# Interface changes in a minibinder against a Thioalkalivibrio protein

The target is an aspartate/homoserine dehydrogenase NAD-binding domain-containing protein from Thioalkalivibrio.

Target sequence: MAIQIAIVGLGRVGGRFLELLLDSDTPGMEISAVSEQGDTDGRKLAQARGIPVESVEEILARGDQVDVVYDLTGQAEVRQRLREGMQRGGNCHTVVAPEVMAHLTWSLLTHEAPPDVHANMGY

Starting binder sequence: SKVEIVRALFEVMLEFLKEQNPKKEPYKVFFRLQKNLIEKAFGKDEEIKKALDELEKEFKEALKS

Computed backbone of the complex, before any changes:
Amino acid sequence: MAIQIAIVGLGRVGGRFLELLLDSDTPGMEISAVSEQGDTDGRKLAQARGIPVESVEEILARGDQVDVVYDLTGQAEVRQRLREGMQRGGNCHTVVAPEVMAHLTWSLLTHEAPPDVHANMGY
Amino acid sequence: SKVEIVRALFEVMLEFLKEQNPKKEPYKVFFRLQKNLIEKAFGKDEEIKKALDELEKEFKEALKS
Repeated sequence: MAIQIAIVGLGRVGGRFLELLLDSDTPGMEISAVSEQGDTDGRKLAQARGIPVESVEEILARGDQVDVVYDLTGQAEVRQRLREGMQRGGNCHTVVAPEVMAHLTWSLLTHEAPPDVHANMGY
Repeated sequence: SKVEIVRALFEVMLEFLKEQNPKKEPYKVFFRLQKNLIEKAFGKDEEIKKALDELEKEFKEALKS
């Protein structure tokens, strides 16, 4: 029933995005899992809220149980791993959202531009 | 403006549909997520409600093609 979301990358952008989604109290959505290798504030937030912290591969293994993946790492290799993993697993259900979707959602919820950690990537 | 941001979200969604030519059913769920977020944040804003209704119709038409 609830839309299941995974967030890959919980640096300054992804961590704040997670916080915004949790604080929004939007009905009909849940954060199923997050992925972050570093000891970031976003990872700590996920752990404090009881959200599973998983590898990209563990998130991919969830298959069609995840409805939307936000890739907020800014890394082309992570985006490629997600795309290839979806294809390899035959997953025709999960949407890997373009990063700009998270940026626009951020702007909508806060009237603020996202932090400029990915600006050198042309966004 | 907030209405412009809502329109931009839907333009990105529609462009993604056109460029990737993906299976369209997953985008109904993604649209519902965006709708839920917008309605929670701006459910009392009549201009945003009108824009969302128009964009919902446009999105549903794109899914039929």

All complexes described here are computed models, and the binding outcomes drawn from them are predictions, not measurements.

## 1. Ala8Gly + Phe30His

As far as binding the target goes, Ala8Gly + Phe30His is predicted to be severely detrimental. Originally, binder Ala8 rests against target Leu104, and binder Phe30 against target Val68, Val95, Ala97 and Met101. The mutant cannot be placed reliably. Glycine may loosen the first helix, and polar histidine may suit the hydrophobic patch poorly. The starting design is kept.

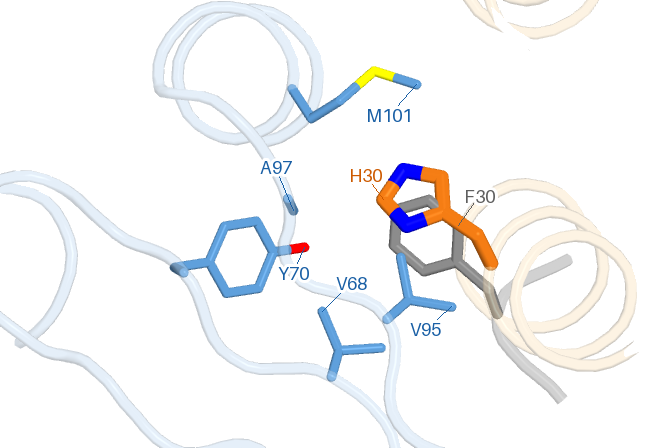
Phe30His near target Val68, Val95 and Met101, with the old side chain gray, the new one orange and target residues blue. The close-ups each come from a single predicted structure, whose polar contacts are dashed; some don't hold up in repeat predictions, and the text doesn't count them.

## 2. Ile5Glu + Leu37Thr + Ala41Ile

Where Ile5Glu + Leu37Thr + Ala41Ile is made, predicted affinity falls steeply. Beforehand, binder Ile5 meets target Leu104, Ser107 and Leu108, binder Leu37 meets target Thr26 and Met29, and binder Ala41 grazes target Leu109. No dependable complex emerges, perhaps because charged and polar groups replace hydrophobic ones. The starting design stays.

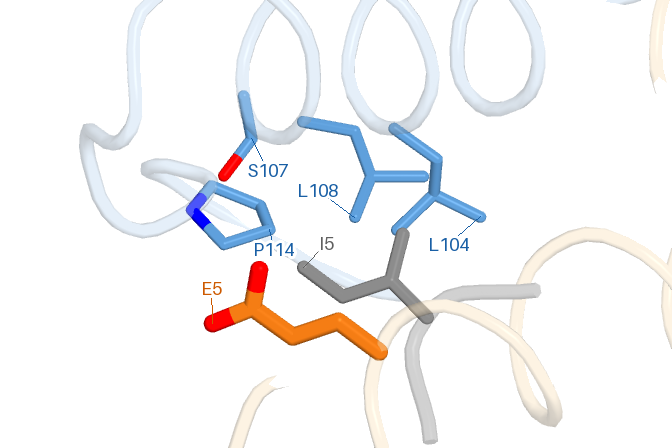
Ile5Glu beside target Leu104, Ser107 and Leu108.

## 3. Ile5Thr + Phe42Tyr

As a result of Ile5Thr + Phe42Tyr, modelled affinity toward the target is gained. Binder Tyr42 keeps phenylalanine's contact with target Leu108, adds target His111, and hydrogen-bonds to both that histidine and the leucine's backbone. Binder Thr5 retains target Leu108 but gives up Leu104 and Ser107. The tyrosine hydroxyl offers a plausible explanation, although neither change is tested alone. Both are carried forward.

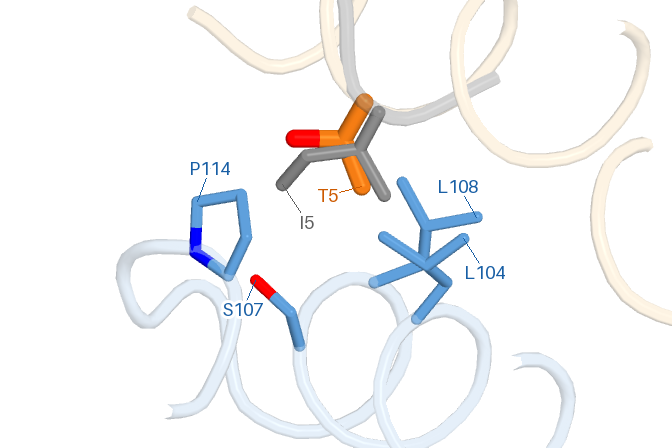
Ile5Thr beside target Leu104, Ser107 and Leu108.

## 4. Phe30Tyr + Tyr42Leu

Per the model, Phe30Tyr + Tyr42Leu probably impairs recognition of the target. Binder Tyr30 has the same hydrophobic partners as phenylalanine, with no hydrogen bond to the target for its hydroxyl. Binder Leu42 still touches target Leu108 but loses the hydrogen bonds and target His111. Either could be costly, and neither change is kept.

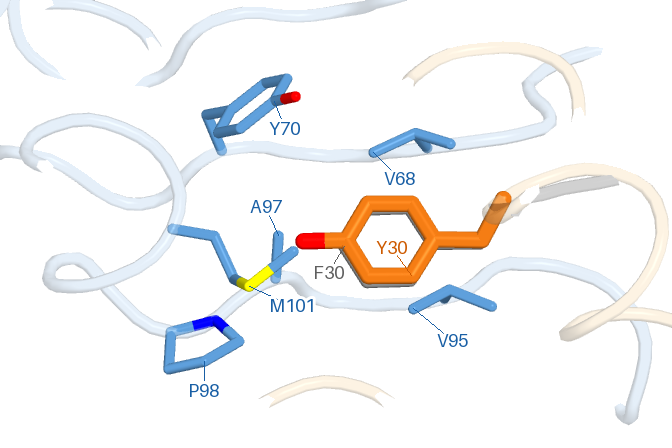
Phe30Tyr among target Val68, Val95, Ala97 and Met101.

## 5. Lys23Thr + Glu25Ser + Leu37Ile

If Lys23Thr + Glu25Ser + Leu37Ile is applied, binding is expected to stay about flat. Binder residue 37 trades target Leu21 and Met29 for Thr105 and Leu109, possibly an even exchange. Binder residue 23 loosens its contact with target Cys92, and binder Ser25 only brushes target His93. Mutant 3 remains the best design so far.

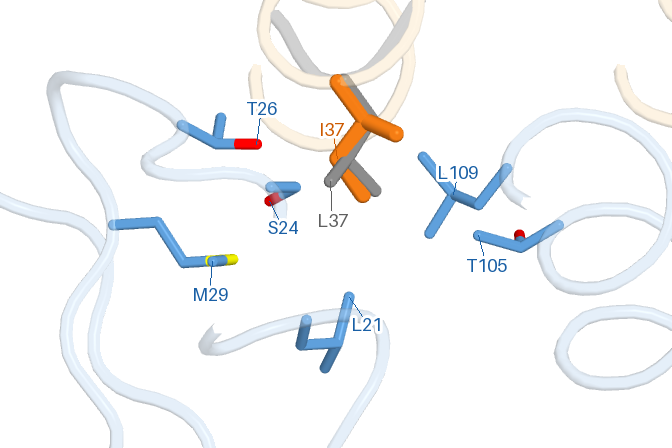
Leu37Ile among target Leu21, Thr26, Met29, Thr105 and Leu109.

## 6. Phe16Tyr + Leu33Tyr + Tyr42Glu

For target binding, Phe16Tyr + Leu33Tyr + Tyr42Glu is computed to be highly detrimental. Before the changes, binder Phe16 meets target Pro98, and binder Leu33 nestles among target Ile3, Ile5, Met29, Val68 and Tyr70. The mutant has no trustworthy placement and is dropped. Tyrosine may overfill that hydrophobic pocket, while glutamate removes the aromatic ring that lay against target Leu108.

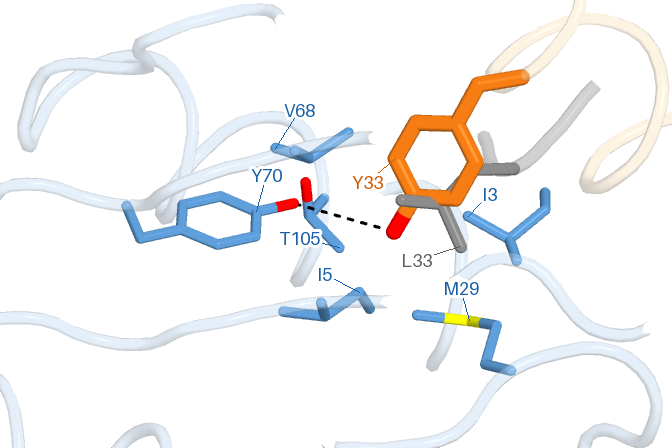
Leu33Tyr among target Ile3, Ile5, Met29, Val68 and Tyr70.

## 7. Thr5Val + Pro26Tyr

Where Thr5Val + Pro26Tyr is made, this binder's predicted affinity slips. Binder Val5 adds target Leu104 to Leu108, and binder Tyr26, early in the second helix, adds target Cys92 to His93. These extra contacts do not explain the decline, and mutant 3 stands.

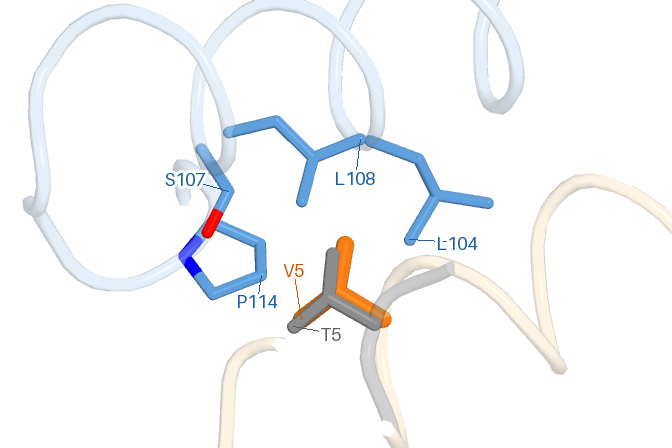
Thr5Val beside target Leu104 and Leu108.

## 8. Asn36Thr + Tyr42Val

As a result of Asn36Thr + Tyr42Val, some computed affinity is lost. Binder Asn36 only skims the target, whereas threonine settles against target Thr26. Binder Val42, however, scarcely reaches target Leu108 and lacks tyrosine's hydrogen bonds, and binder Lys40 parts from target Asp25 and Pro27. The losses presumably outweigh the gains, and the mutant is discarded.

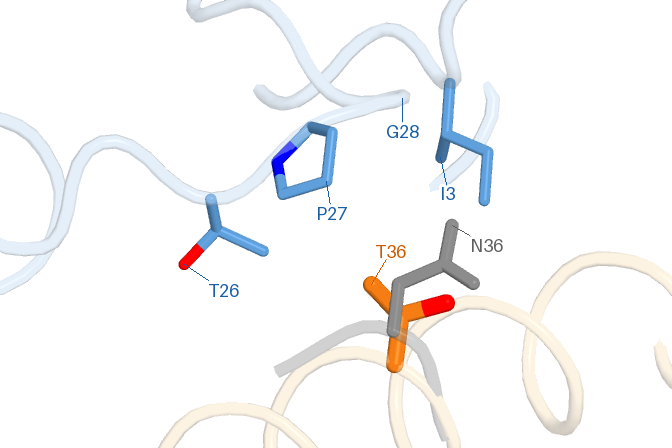
Asn36Thr near target Ile3, Thr26, Pro27 and Gly28.

## 9. Lys2Tyr + Met13Phe + Leu33Met

Per the model, Lys2Tyr + Met13Phe + Leu33Met probably impairs recognition severely. Previously, binder Lys2 grazes target Leu108 and His111, binder Met13 meets target Met101, and binder Leu33 fills its pocket. No credible bound arrangement is found. A rigid ring at 13 or a longer chain at 33 might disrupt the fit, and none of the changes is retained.

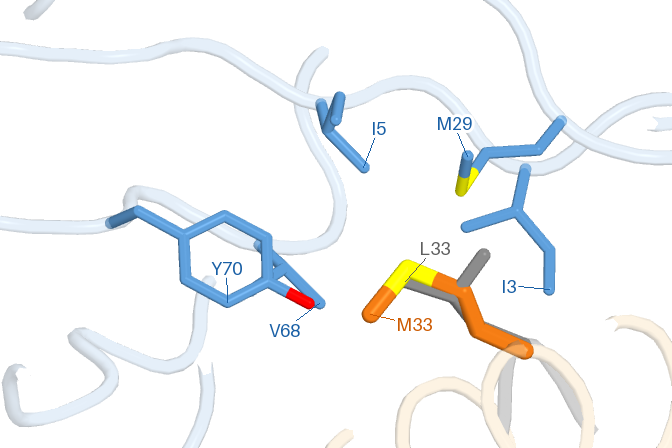
Leu33Met among target Ile3, Ile5, Met29, Val68 and Tyr70.

## 10. Tyr27Phe + Ile38Tyr

If Tyr27Phe + Ile38Tyr is applied, binding is predicted to go down. Binder residue 27 largely withdraws from target Val95. Binder Tyr38 reaches target Thr105 as well as Leu108, but binder Ala8 loses target Leu104, suggesting that the bulky ring may displace the first helix. Mutant 3 is still the best design so far.

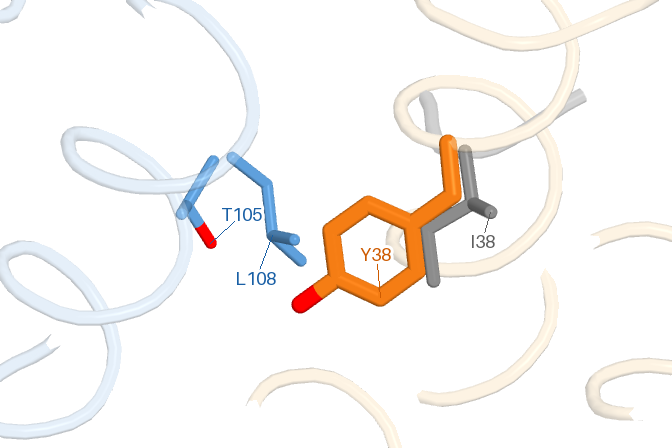
Ile38Tyr beside target Thr105 and Leu108.

## 11. Pro26Gly + Phe30Leu + Lys40Asn

As far as binding goes, Pro26Gly + Phe30Leu + Lys40Asn is predicted to be beneficial. Binder Lys40 merely lies along target Asp25, Thr26 and Pro27, whereas asparagine hydrogen-bonds to target Thr26 and the Ser24 backbone. Binder Leu30 keeps only target Val68 and Met101, binder Gly26 hardly reaches target His93, and binder Gln34 loses its hydrogen bond to target Tyr70. A short amide may suit this target loop, but the contributions cannot be separated. All three changes are carried forward.

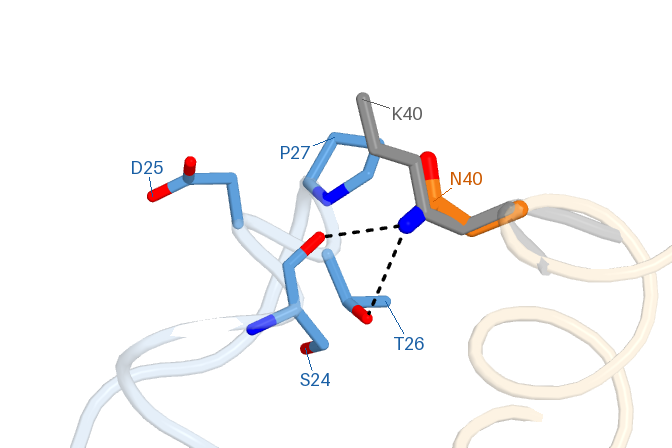
Lys40Asn beside target Ser24, Asp25, Thr26 and Pro27.

## 12. Glu25Ser + Val29Ala

Where Glu25Ser + Val29Ala is made, modelled affinity climbs. Binder Glu25 only brushes target His93, whereas serine hydrogen-bonds to it and pairs backbone to backbone with target Cys92. Binder Lys24 gains contact with both and bonds to the target Thr94 backbone, while binder Ala29 preserves valine's contacts with target Ile3 and Asp67. Serine forms no such bonds in mutant 5, so the now smaller neighbours may permit a closer approach. This becomes the best design so far.

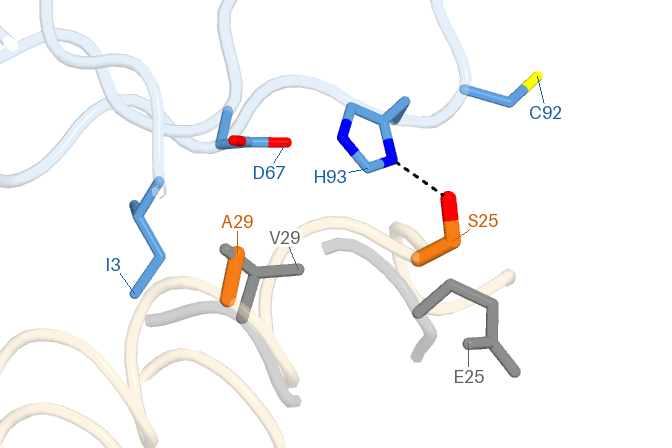
Glu25Ser + Val29Ala near target Ile3, Asp67, Cys92 and His93.

## 13. Ala8Leu + Lys23Thr

As a result of Ala8Leu + Lys23Thr, the binder loses predicted affinity. Binder Leu8 meets target Leu104, as alanine does. Binder residue 23, previously without a steady partner, gains a backbone hydrogen bond with target Cys92, but binder Lys24 loses target Cys92 and His93. This loop rearrangement may be a poor trade, and mutant 12 is retained.

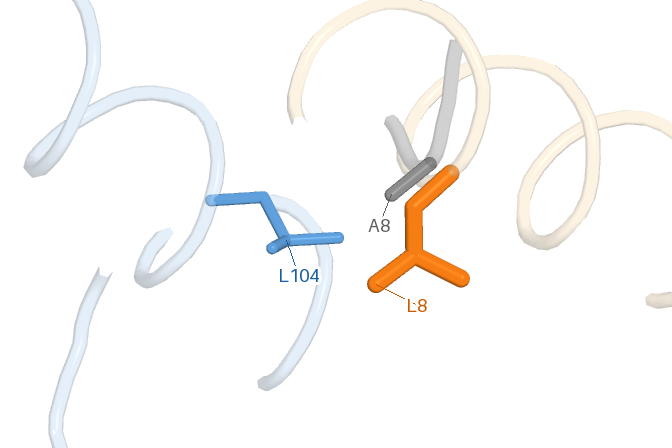
Ala8Leu beside target Leu104.

## 14. Thr5Ile + Ala62Tyr

Per the model, Thr5Ile + Ala62Tyr probably weakens recognition greatly. Binder Ile5 regains target Leu104 and Ser107, binder Phe16 loses target Met101, and binder residue 62, in the third helix, has no lasting target contact in either form. The contacts do not account for so large a drop, though tyrosine might disturb the binder's own fold. The pair is rejected.

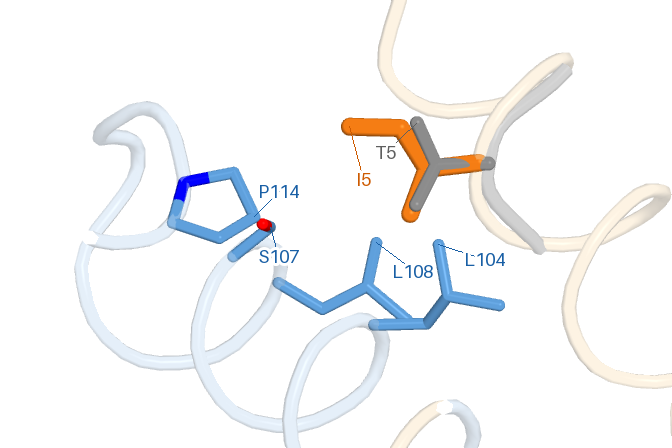
Thr5Ile beside target Leu104, Ser107 and Leu108.

## 15. Glu11Lys + Lys23Thr

If Glu11Lys + Lys23Thr is applied, binding is expected to decrease. Binder residue 11 has no stable target partner with either charge. Binder Thr23 again bonds to the target Cys92 backbone as binder Lys24 loses target Cys92 and His93. The echo of mutant 13 suggests an unfavourable loop shift, although the charge reversal could contribute. Neither change is kept.

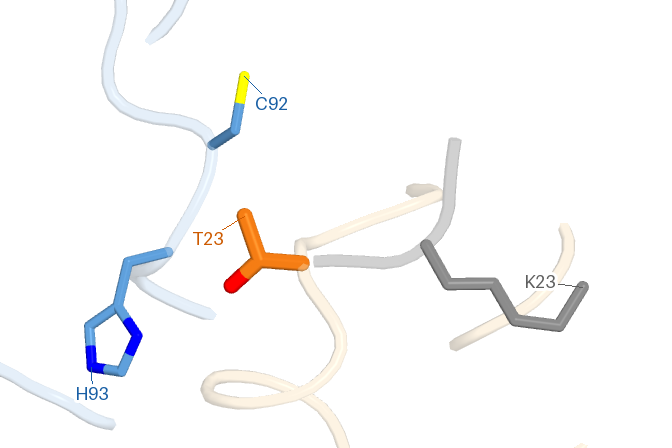
Lys23Thr near target Cys92 and His93, with the old binder superimposed on the new pose.

## 16. Val12Thr + Gln34Asn + Leu37Ile

For binding the target, Val12Thr + Gln34Asn + Leu37Ile is computed to be detrimental. Binder Thr12 keeps target Met101, binder Asn34 gains a hydrogen bond to target Thr105, and binder Ile37 again leaves target Leu21 and Met29 for Thr105 and Leu109. Since mutant 5 tolerates that swap, the cost may lie in a polar group beside methionine, or in binder Lys2 and Tyr42 losing their packing against target His111. Mutant 12 stands.

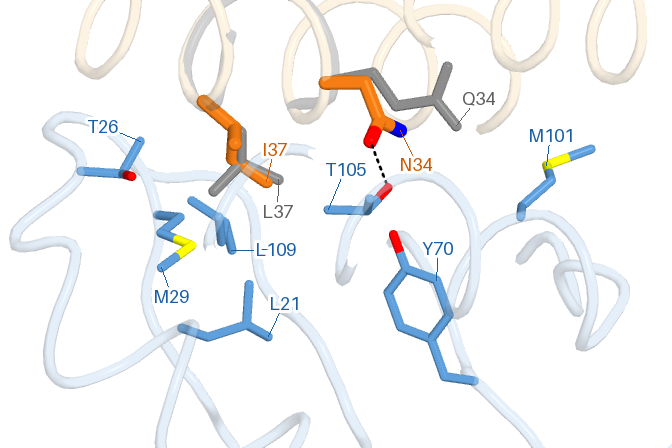
Gln34Asn + Leu37Ile among target Leu21, Met29, Met101, Thr105 and Leu109.

## 17. Thr5Ile + Ile38Val

Where Thr5Ile + Ile38Val is made, predicted affinity is roughly preserved. Binder Ile5 adds target Leu104 and Ser107, while the shorter binder Val38 nearly loses target Leu108. The effects may cancel or both be small, which points toward Ala62Tyr as the likelier liability in mutant 14. The best design so far is unchanged.

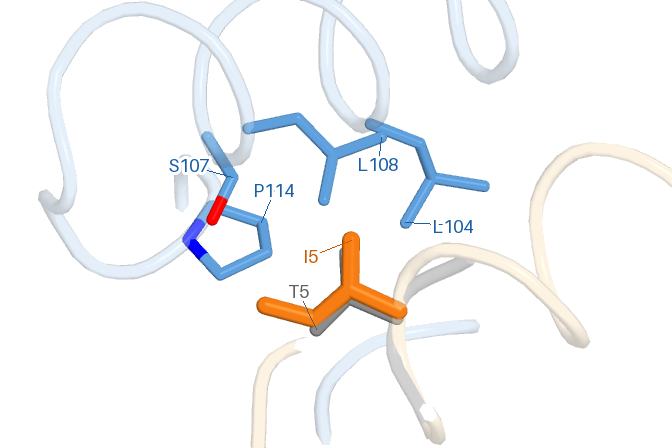
Thr5Ile near target Leu104, Ser107, Leu108 and Pro114.

## 18. Leu9Val + Met13Ile

As a result of Leu9Val + Met13Ile, much modelled affinity is lost. Binder Val9 keeps target Leu104 but no longer reaches Met101. Binder Ile13 still touches that methionine, while binder Phe16 loses it. Poorer coverage there may matter, as may the lower helix propensity of β-branched residues. The mutant is set aside.

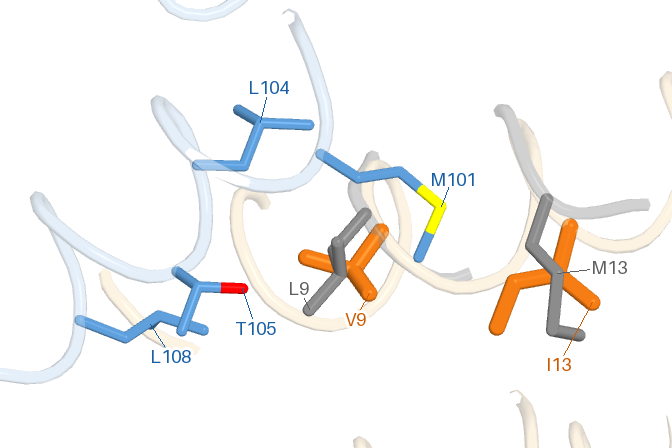
Leu9Val + Met13Ile beside target Met101, Leu104, Thr105 and Leu108.

## 19. Ala8Leu + Leu30Phe

Per the model, Ala8Leu + Leu30Phe probably impairs recognition of the target. Binder Leu8 adds target Val117, and binder Phe30 recovers target Val95, Ala97 and Met101, yet binder Phe16 loses that methionine. The larger side chains may crowd the interface, consistent with Ala8Leu in mutant 13, though neither is isolated. Neither is adopted.

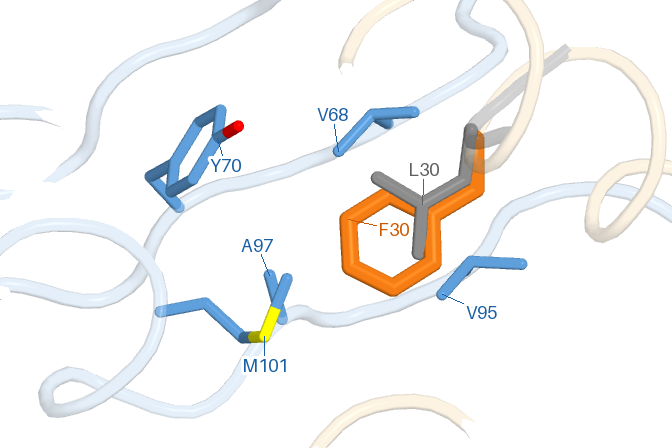
Leu30Phe among target Val68, Val95, Ala97 and Met101.

## Final design and target preferences

The best design overall is mutant 12, which carries Ile5Thr + Glu25Ser + Pro26Gly + Val29Ala + Phe30Leu + Lys40Asn + Phe42Tyr and is predicted to bind far better than the starting design.

Final binder sequence: SKVETVRALFEVMLEFLKEQNPKKSGYKALFRLQKNLIENAYGKDEEIKKALDELEKEFKEALKS

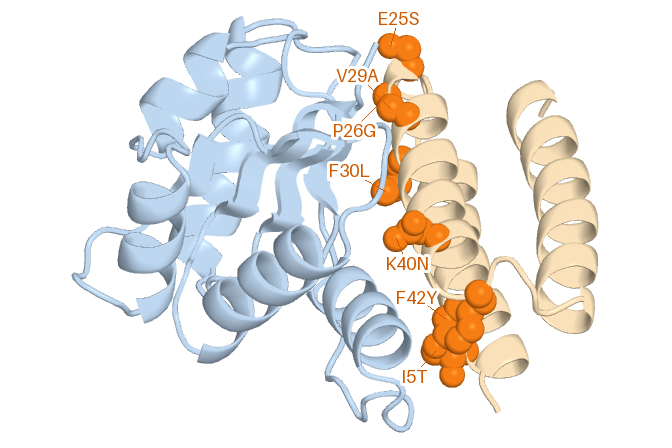
The final complex, with the target pale blue, the binder pale orange and side chains that differ from the start as orange spheres.

The predictions favour a hydrophobic centre of moderately sized side chains. Binder Leu30 meets target Val68, binder Leu33 sits among target Ile3, Ile5, Met29 and Tyr70, and binder Leu37 covers target Leu21 and Met29. On the binder's first helix, Ala8, Leu9, Val12, Met13 and Phe16 together cover target Met101 and Leu104, while binder Thr5 and Ile38 meet target Leu108. Isoleucine appears tolerable at binder positions 5 and 37.

Around this centre, they favour hydrogen bonds to the target backbone: from binder Tyr42 to target Leu108, from binder Asn36 and Asn40 to target Pro27 and Ser24, and from binder Lys24, Ser25 and Gly26 to the target's Cys92–Thr94 loop. Small residues at binder positions 25, 26 and 29 seem to suit that loop.

With the caveat that every change is tested alongside others, the predictions disfavour polar substitutions in the centre, extra bulk at binder positions 8, 30, 33, 38 and 62, β-branching at 9 and 13 together, threonine at 23 once binder Lys24 is engaged, and replacement of binder Tyr42. Additional contacts alone do not reliably improve predicted binding.